The target is an HTH hxlR-type domain-containing protein from Bacteroidota.

Target sequence: MAKDFSKKKLCTDRCPLRIVMDRFGDKWSILIIMALSENGIMRFNELSTCIDGISLKVLSSTLRALEEDGFITRTVYPEVPPRVEYELSSIGHEMVPYIKEISEWAIRNFRTKLL

Starting nanobody, numbered sequentially along its chain: EVQLVESGGGLVQPGGSLRLSCAASGRTSRINSMAWYRQAPGKGRELVAGIRRNGRTNYADSVKGRFTISRDNAKNTLYLQMNSLRPEDTAVYYCAALRQPVLLDLLKYDELFDYWGQGTLVTVSS

Computed backbone of the complex, before any changes:
């Protein structure tokens, strides 16, 4: 007799959809992923120049969040001064086609609503 | 603020060549990608060629092998060398610029471009 009706939620604090919402609810995360996809390995200052209008504080916090969620890899080379580089992880690369699809969906649906 | 001004259009015979120029002025250091678009009478605007800050290029299939996009960063000038021109190349040609680092495949969507020139007419006719 099956009596194990545990309370199920479709999306809770740790569900994969929440990770997507936390990252893609922020335009800067999407722009960083696109910049790294198009340019490969980049340093912080290169990203700052490449992404128009981003503050250094927001770039730093967004890069930290992307690294923590596993979309990018941060590598520190032991030089003087140290060289720090960012690149997409394998999961970050796998997300790019979905960014394209969401972008195309948005273009199709909202182009006539922009004045 | 960025301003784009095209030049070099004109009347040319089939098989001929033209070189278009687009001078960019203002805050040009904020430009990530540039492109040439064209619009024939009664048709929508279509991408001809794009070039990214890193120098990588893409072309519409209809112009591959005949047109070459290039960029002189020192002069803030975009070029389009058009060879082997055909009557179907007749259009108003527009220079466009995009600030953000969007994916290559999205450059075909003119809605994403931030700055546009006023256009230069190219007529290919005998």
């Amino acid at each position: 007799m099956a009596k194990d009706f545990s309370k199920k939620k479709l999306c809770t604090d740790r569900c994969p959809l929440r990770i997507v919402m936390d990252r893609f609810g922020d335009k800067w995360s999407i722009l960083i992923i696109m910049a790294l996809s198009e340019n490969g390995i980049m340093r912080f200052n290169e990203l700052s120049t490449c992404i128009d209008g981003i503050s250094l504080k927001v770039l730093s916090s967004t890069l930290r969040a992307l690294e923590e969620d596993g979309f990018i890899t941060r590598t520190v080379y032991p030089e003087v001064p140290p060289r720090v580089e960012y690149e997409l992880s394998s999961i970050g690369h796998e997300m790019v086609p979905y960014i394209k699809e969401i972008s195309e969906w948005a273009i199709r649906n909202f182009r006539t609503k922009l004045l | 603020e960025v301003q784009l001004v095209e030049s070099g259009g004109g009347l040319v015979q089939p098989g001929g060549s033209l070189r278009l120029s687009c001078a960019a002025s203002g805050r040009t250091s904020r430009i990530n990608s540039m492109a040439w678009y064209r619009q024939a009478p009664g048709k929508g605007r279509e991408l001809v060629a794009g070039i990214r800050r890193n120098g990588r290029t893409n072309y519409a299939d209809s112009v591959k092998g005949r047109f070459t996009i290039s960029r002189d960063n020192a002069k803030n000038t975009l070029y389009l060398q058009m060879n082997s021109l055909r009557p179907e190349d007749t259009a108003v040609y527009y220079c466009a610029a995009l600030r953000q680092p969007v994916l290559l495949d999205l450059l075909k969507y003119d809605e994403l471009f931030d700055y546009w020139g006023q256009g230069t007419l190219v007529t290919v006719s005998s």

All structures and binding changes described here are computational predictions, not experimental observations.

## Trial 1: L103V

Problem: Is the L103V variant predicted to strengthen or weaken binding?

Solution: It is predicted to weaken it, so the starting design remains the baseline. In the binder's CDR3 loop, Leu103 packs against target Met34, Glu38, Val96 and Lys100. Valine loses Met34 and Val96, probably because it is too short to reach these hydrophobic residues.

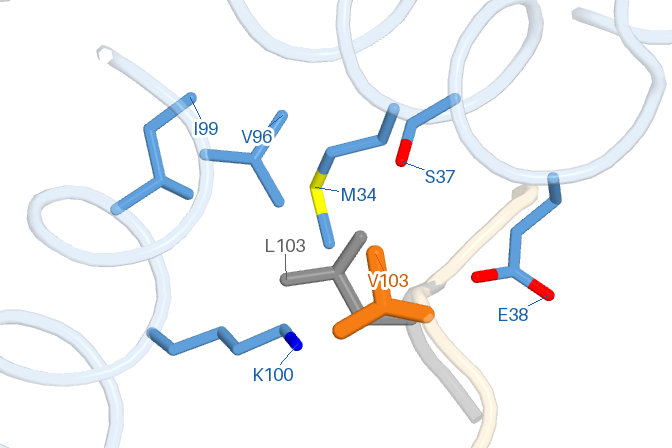
L103V, with the old side chain gray, the new one orange, and target residues including Met34, Glu38, Val96 and Lys100 blue. The close-ups each come from a single predicted structure, whose polar contacts are dashed; the description keeps to bonds found in a majority of the models.

## Trial 2: N32M

Problem: In which direction does N32M push predicted binding?

Solution: Downward, and the baseline stays. Asn32 in CDR1 only grazes target Cys50, whereas methionine packs against it. The added contact does not explain the decline.

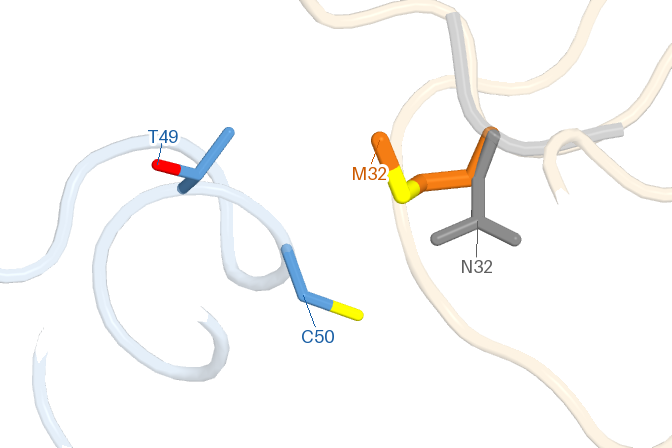
N32M beside target Thr49 and Cys50.

## Trial 3: R52T

Problem: Does R52T make this a better or a worse binder in the model?

Solution: A better predicted binder, which becomes the baseline. Arg52 in CDR2 forms a salt bridge with target Glu38, which threonine hardly reaches. However, binder Arg56 now packs against Glu38, and binder Asn54 against target Asn39. The smaller side chain may let its neighbours settle closer.

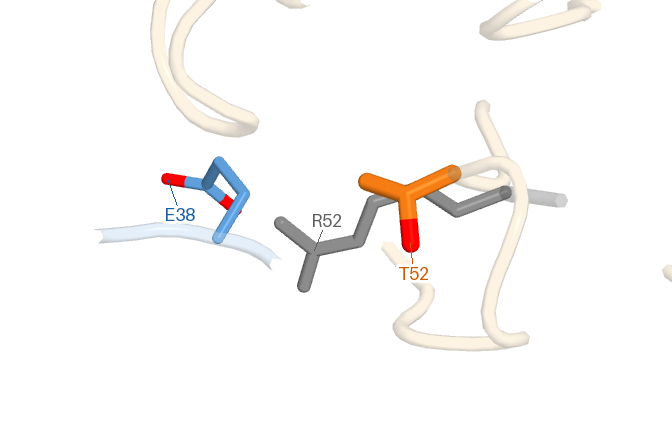
R52T beside target Glu38.

## Trial 4: P101F

Problem: Is P101F expected to strengthen or weaken binding?

Solution: It is expected to weaken it and is dropped. Pro101 in CDR3 rests on target Ala35, Cys50 and Ile51. Phenylalanine trades Ile51 for Met34 and Glu38, while the CDR2 hydrogen bonds rearrange and binder Leu106 leaves target Ser103. The large ring seems to disturb the surrounding fit.

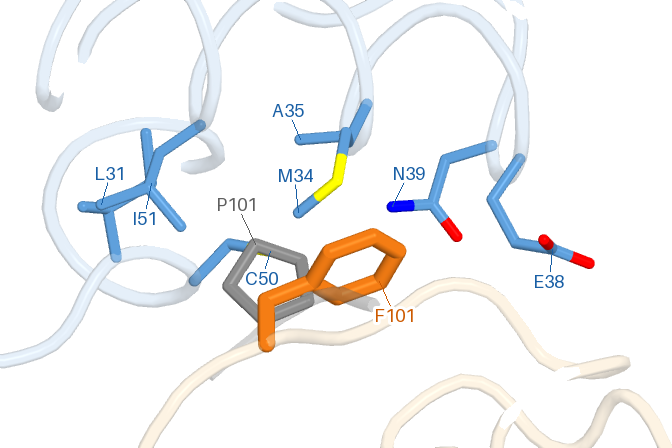
P101F among target Met34, Ala35, Glu38, Cys50 and Ile51.

## Trial 5: N54D

Problem: Which way does N54D move computed binding?

Solution: Downward, so Asn54 stays in CDR2. Aspartate still packs against target Asn39 but loses the hydrogen bond to the target's Glu38 backbone, plausibly because its side chain cannot donate one. Binder Arg53 also loses its bond to the backbone of target Thr49.

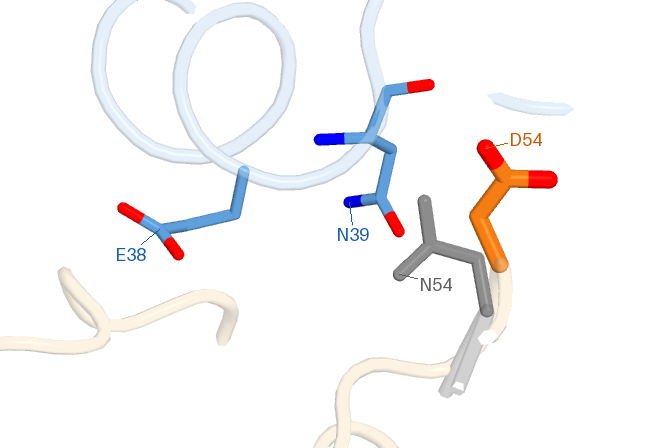
N54D beside target Glu38 and Asn39.

## Trial 6: L104H

Problem: Would you expect a better or a worse binder from L104H?

Solution: A better predicted binder, and L104H joins R52T in the baseline. Leu104 in CDR3 hydrogen-bonds to target Glu38 through its own backbone. Histidine keeps that bond and adds packing and a side-chain hydrogen bond to Glu38. Its polar ring probably suits the carboxylate better than a hydrocarbon does.

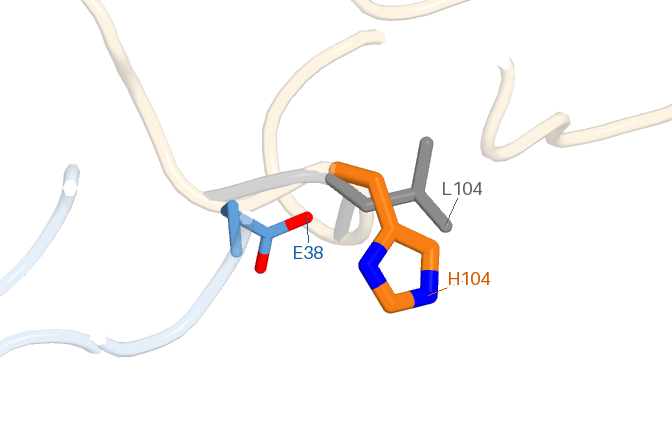
L104H beside target Glu38.

## Trial 7: L106Q

Problem: Is the L106Q variant predicted to bind more strongly or more weakly?

Solution: It is predicted to bind more weakly, and the baseline holds. Leu106 in CDR3 lies against target Ser103 and Glu104. Glutamine replaces this packing with a hydrogen bond to Ser103, and binder Leu112 loses contact with target Ile107. The new bond apparently cannot repay the lost packing.

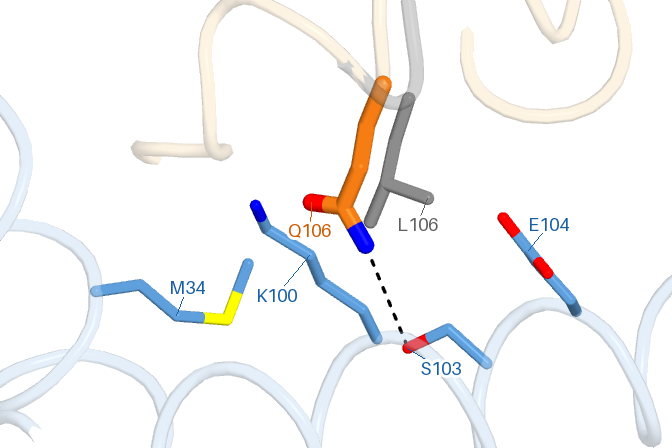
L106Q near target Ser103 and Glu104.

## Trial 8: N32I

Problem: In which direction does N32I push modelled binding?

Solution: Sharply downward, so it is discarded. In the current baseline, binder Asn32 hydrogen-bonds to the backbone of target Cys50, while isoleucine offers only packing. Together with N32M, this suggests that the site prefers a small polar side chain to a hydrophobic one.

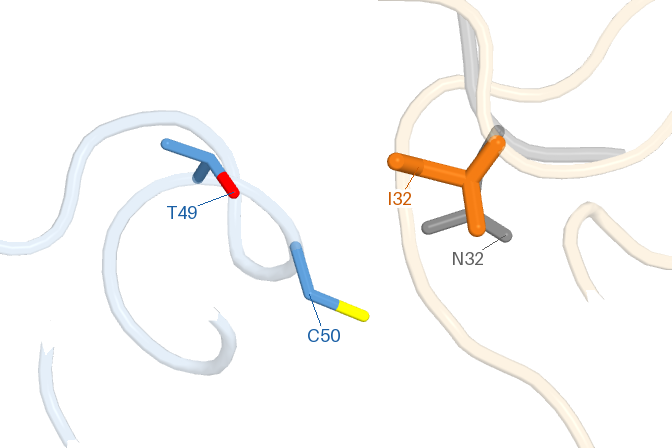
N32I beside target Thr49 and Cys50.

## Trial 9: L103F

Problem: Can you judge whether L103F gives a better or a worse binder?

Solution: Neither; predicted binding stays comparable, and the baseline keeps Leu103. Phenylalanine retains leucine's partners and also reaches target Ser37 and Ile99. The site appears to accept a larger hydrophobic group without rewarding it.

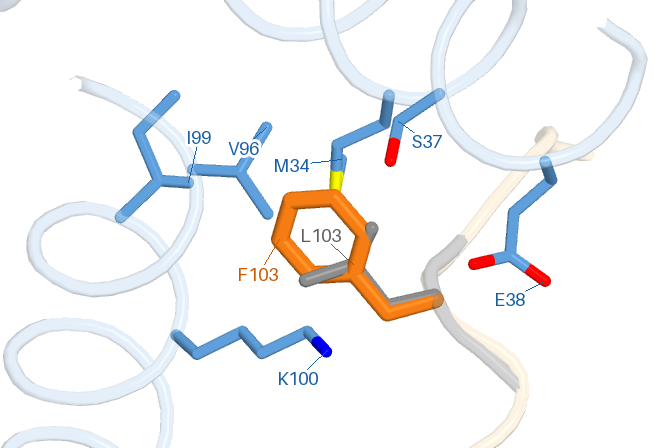
L103F among target Met34, Ser37, Glu38, Val96, Ile99 and Lys100.

## Trial 10: N54S

Problem: Is N54S predicted to strengthen or weaken binding?

Solution: Neither; predicted binding stays about the same, and the baseline is unchanged. Like asparagine, serine bonds to the target's Glu38 backbone and packs against its Asn39. A hydroxyl can donate a hydrogen bond, which supports the idea that aspartate suffers for lack of a donor.

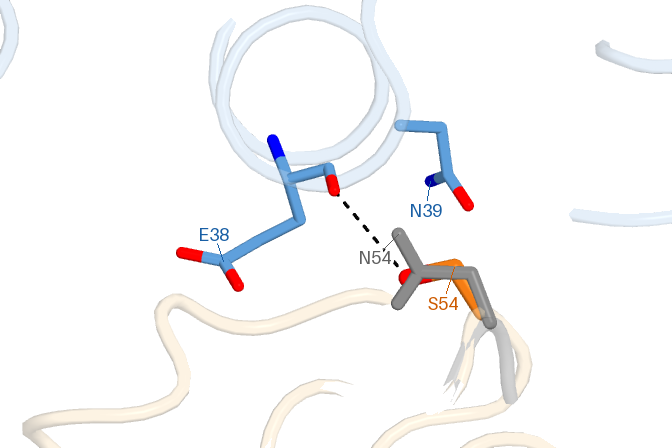
N54S beside target Glu38 and Asn39.

## Trial 11: V102M

Problem: Where does V102M push predicted binding?

Solution: Nowhere much, so Val102 stays in CDR3. In the baseline it only brushes target Met34 and Glu38. The longer methionine packs against Met34, but with no clear benefit.

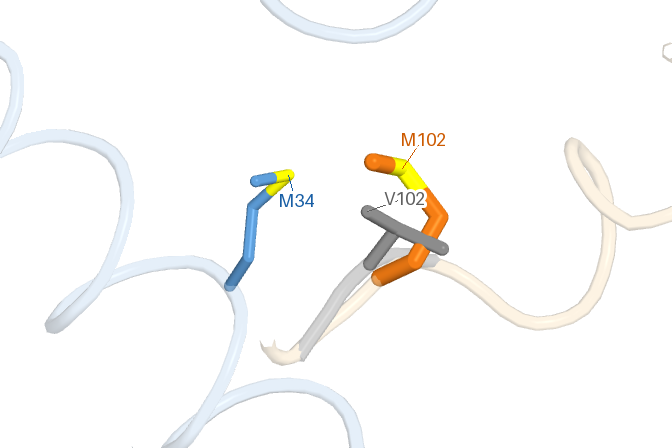
V102M beside target Met34.

## Trial 12: L112G

Problem: Does L112G turn the baseline into a better or a worse binder?

Solution: A far worse predicted binder, and it is not kept. Leu112 in CDR3 packs against target Ile107. The glycine variant cannot be placed reliably on the target, so its contacts are unknown. Losing the hydrophobic side chain and loosening the loop could both contribute.

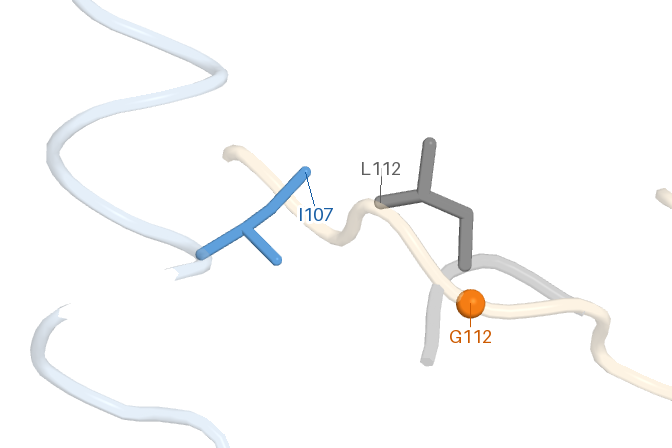
L112G laid onto the baseline's pose, beside target Ile107.

## Trial 13: L103R

Problem: Is L103R expected to strengthen or weaken binding?

Solution: It is expected to weaken it greatly, so the binder retains Leu103. The model finds no trustworthy bound arrangement with arginine. A charged group is probably ill suited to target Met34 and Val96, which both leucine and phenylalanine cover.

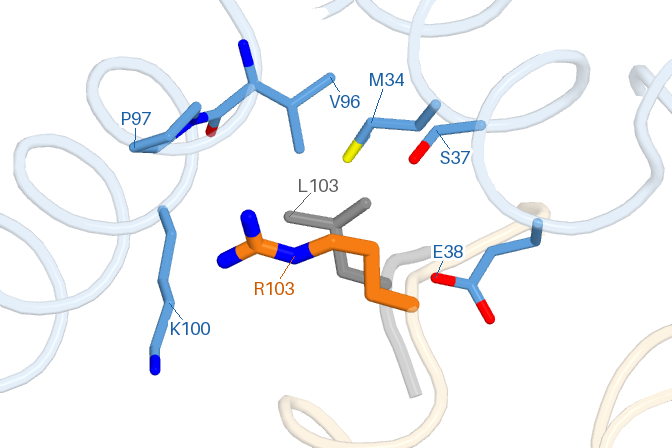
L103R laid onto the baseline's pose, among target Met34, Glu38, Val96 and Lys100.

## Trial 14: P101Y

Problem: In which direction does P101Y shift computed binding?

Solution: Downward, leaving the baseline as it is. Binder Pro101 now contacts target Leu31, Ala35, Cys50 and Ile51. Tyrosine gains Met34 and Glu38, hydrogen-bonding to the latter, but gives up Leu31 and Ile51. Binder Arg56 and Arg99 also lose their salt bridges to target Glu38 and Asp52, respectively. As with phenylalanine, a bulky ring seems to cost contacts elsewhere.

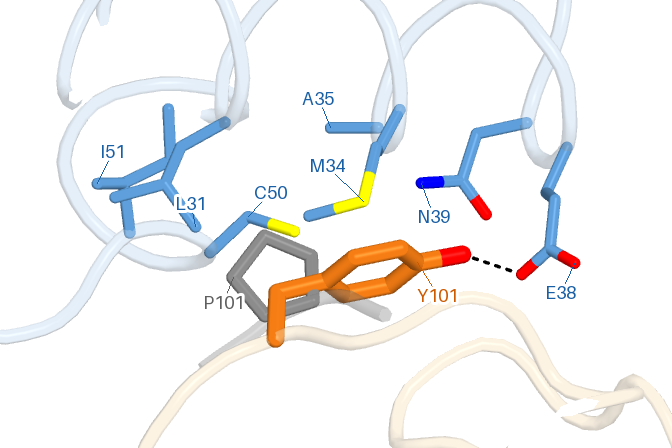
P101Y among target Leu31, Met34, Ala35, Glu38, Cys50 and Ile51.

## Trial 15: P101K

Problem: Would you assess the P101K variant as a better or a worse binder?

Solution: A much worse predicted binder, and it is set aside. Proline's close fit gives way to a complex too uncertain to read contacts from. A long, charged lysine likely suits this mostly nonpolar patch poorly, and like the aromatic substitutions it removes proline's backbone constraint.

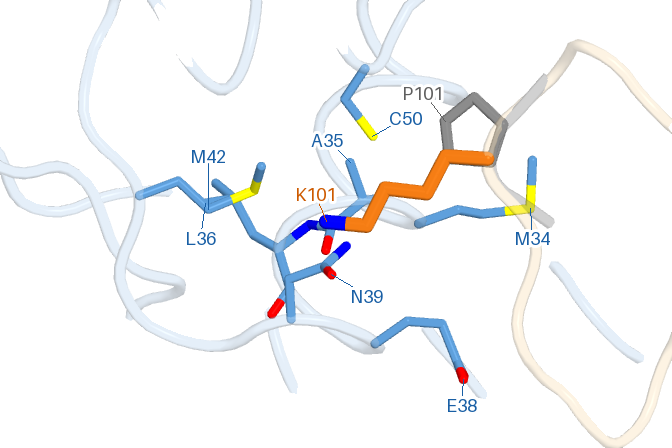
P101K laid onto the baseline's pose, near target Met34, Ala35, Glu38 and Cys50.

## Trial 16: Q100E

Problem: Is Q100E predicted to tighten or loosen binding?

Solution: It is predicted to loosen it greatly, so the baseline stands. Gln100 in CDR3 packs against target Leu31 and Asp52 and hydrogen-bonds to the Asp52 backbone. Glutamate keeps only Leu31. Packing also disappears between binder Arg99 and target Asp52, and between binder Pro101 and target Ile51. The missing amide donor may be responsible, perhaps compounded by repulsion from Asp52.

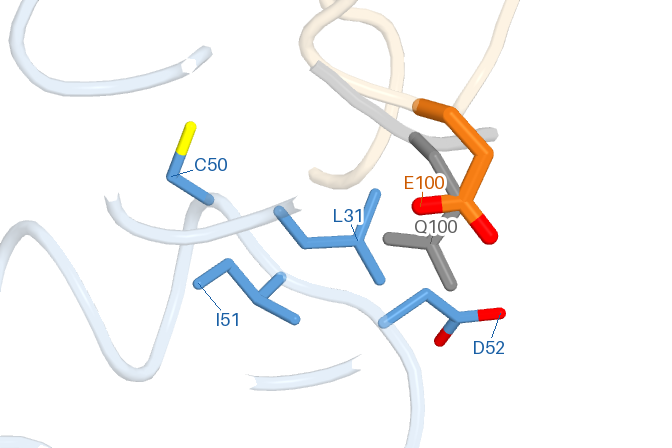
Q100E among target Leu31, Cys50, Ile51 and Asp52.

## Trial 17: Q100L

Problem: Which way does Q100L push modelled binding?

Solution: Steeply downward, and the binder keeps Gln100. Leucine loses target Asp52 and scarcely meets target Leu31. Binder Arg99 and Pro101 lose the same packing as with glutamate, although binder Asn54 gains a bond to the target's Asn39 backbone. Since an uncharged substitution also fares badly, loss of the amide's hydrogen bond is the likelier common cause.

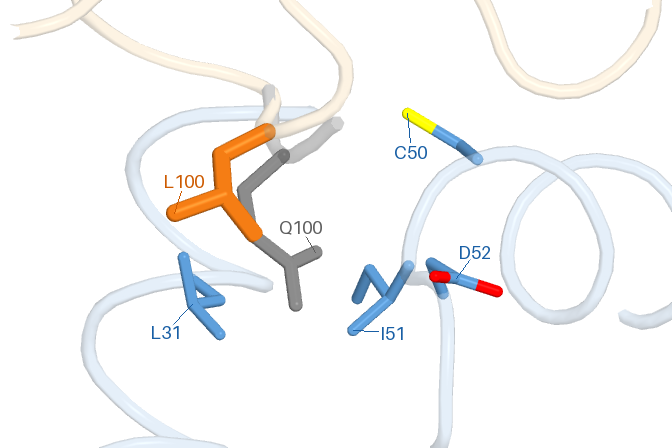
Q100L among target Leu31, Cys50, Ile51 and Asp52.

## The resulting design

The best design carries R52T and L104H. It is predicted to bind better than the starting nanobody, and its interface is modelled with moderate confidence.

Final sequence: EVQLVESGGGLVQPGGSLRLSCAASGRTSRINSMAWYRQAPGKGRELVAGITRNGRTNYADSVKGRFTISRDNAKNTLYLQMNSLRPEDTAVYYCAALRQPVLHDLLKYDELFDYWGQGTLVTVSS

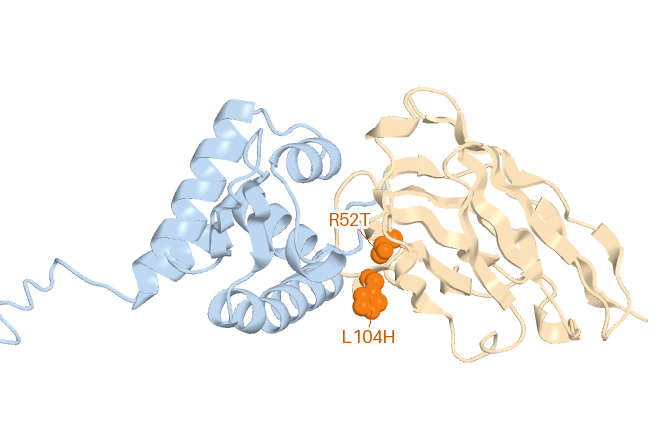
The whole final complex, with the target pale blue, the binder pale orange, and the R52T and L104H side chains as orange spheres.

## What this target wants

The predictions favor an interface carried mainly by CDR3: an amide at binder position 100 to bond with the target's Asp52 backbone, a compact proline at 101, and leucine or phenylalanine at 103 to reach target Met34 and Val96. Leucines at binder positions 106 and 112 cover the target helix bearing Ser103 and Ile107.

Around target Glu38, they favor a binder with histidine at 104, a hydrogen-bond donor such as asparagine or serine at 54, and threonine over arginine at 52, with Arg56 supplying the salt bridge. Binder Asn32 is preferred beside target Cys50. Other modelled salt bridges, not probed by substitution, join binder Arg30 and Arg99 to target Asp52, binder Asp105 to target Lys100, and binder Glu111 to target Arg111.

On the binder, the predictions argue against methionine or isoleucine at 32, aspartate at 54, glutamate or leucine at 100, large side chains at 101, valine or arginine at 103, glutamine at 106 and glycine at 112. Extra contact alone earns no reliable gain, so a substitution is best judged by what happens to its neighbours as well.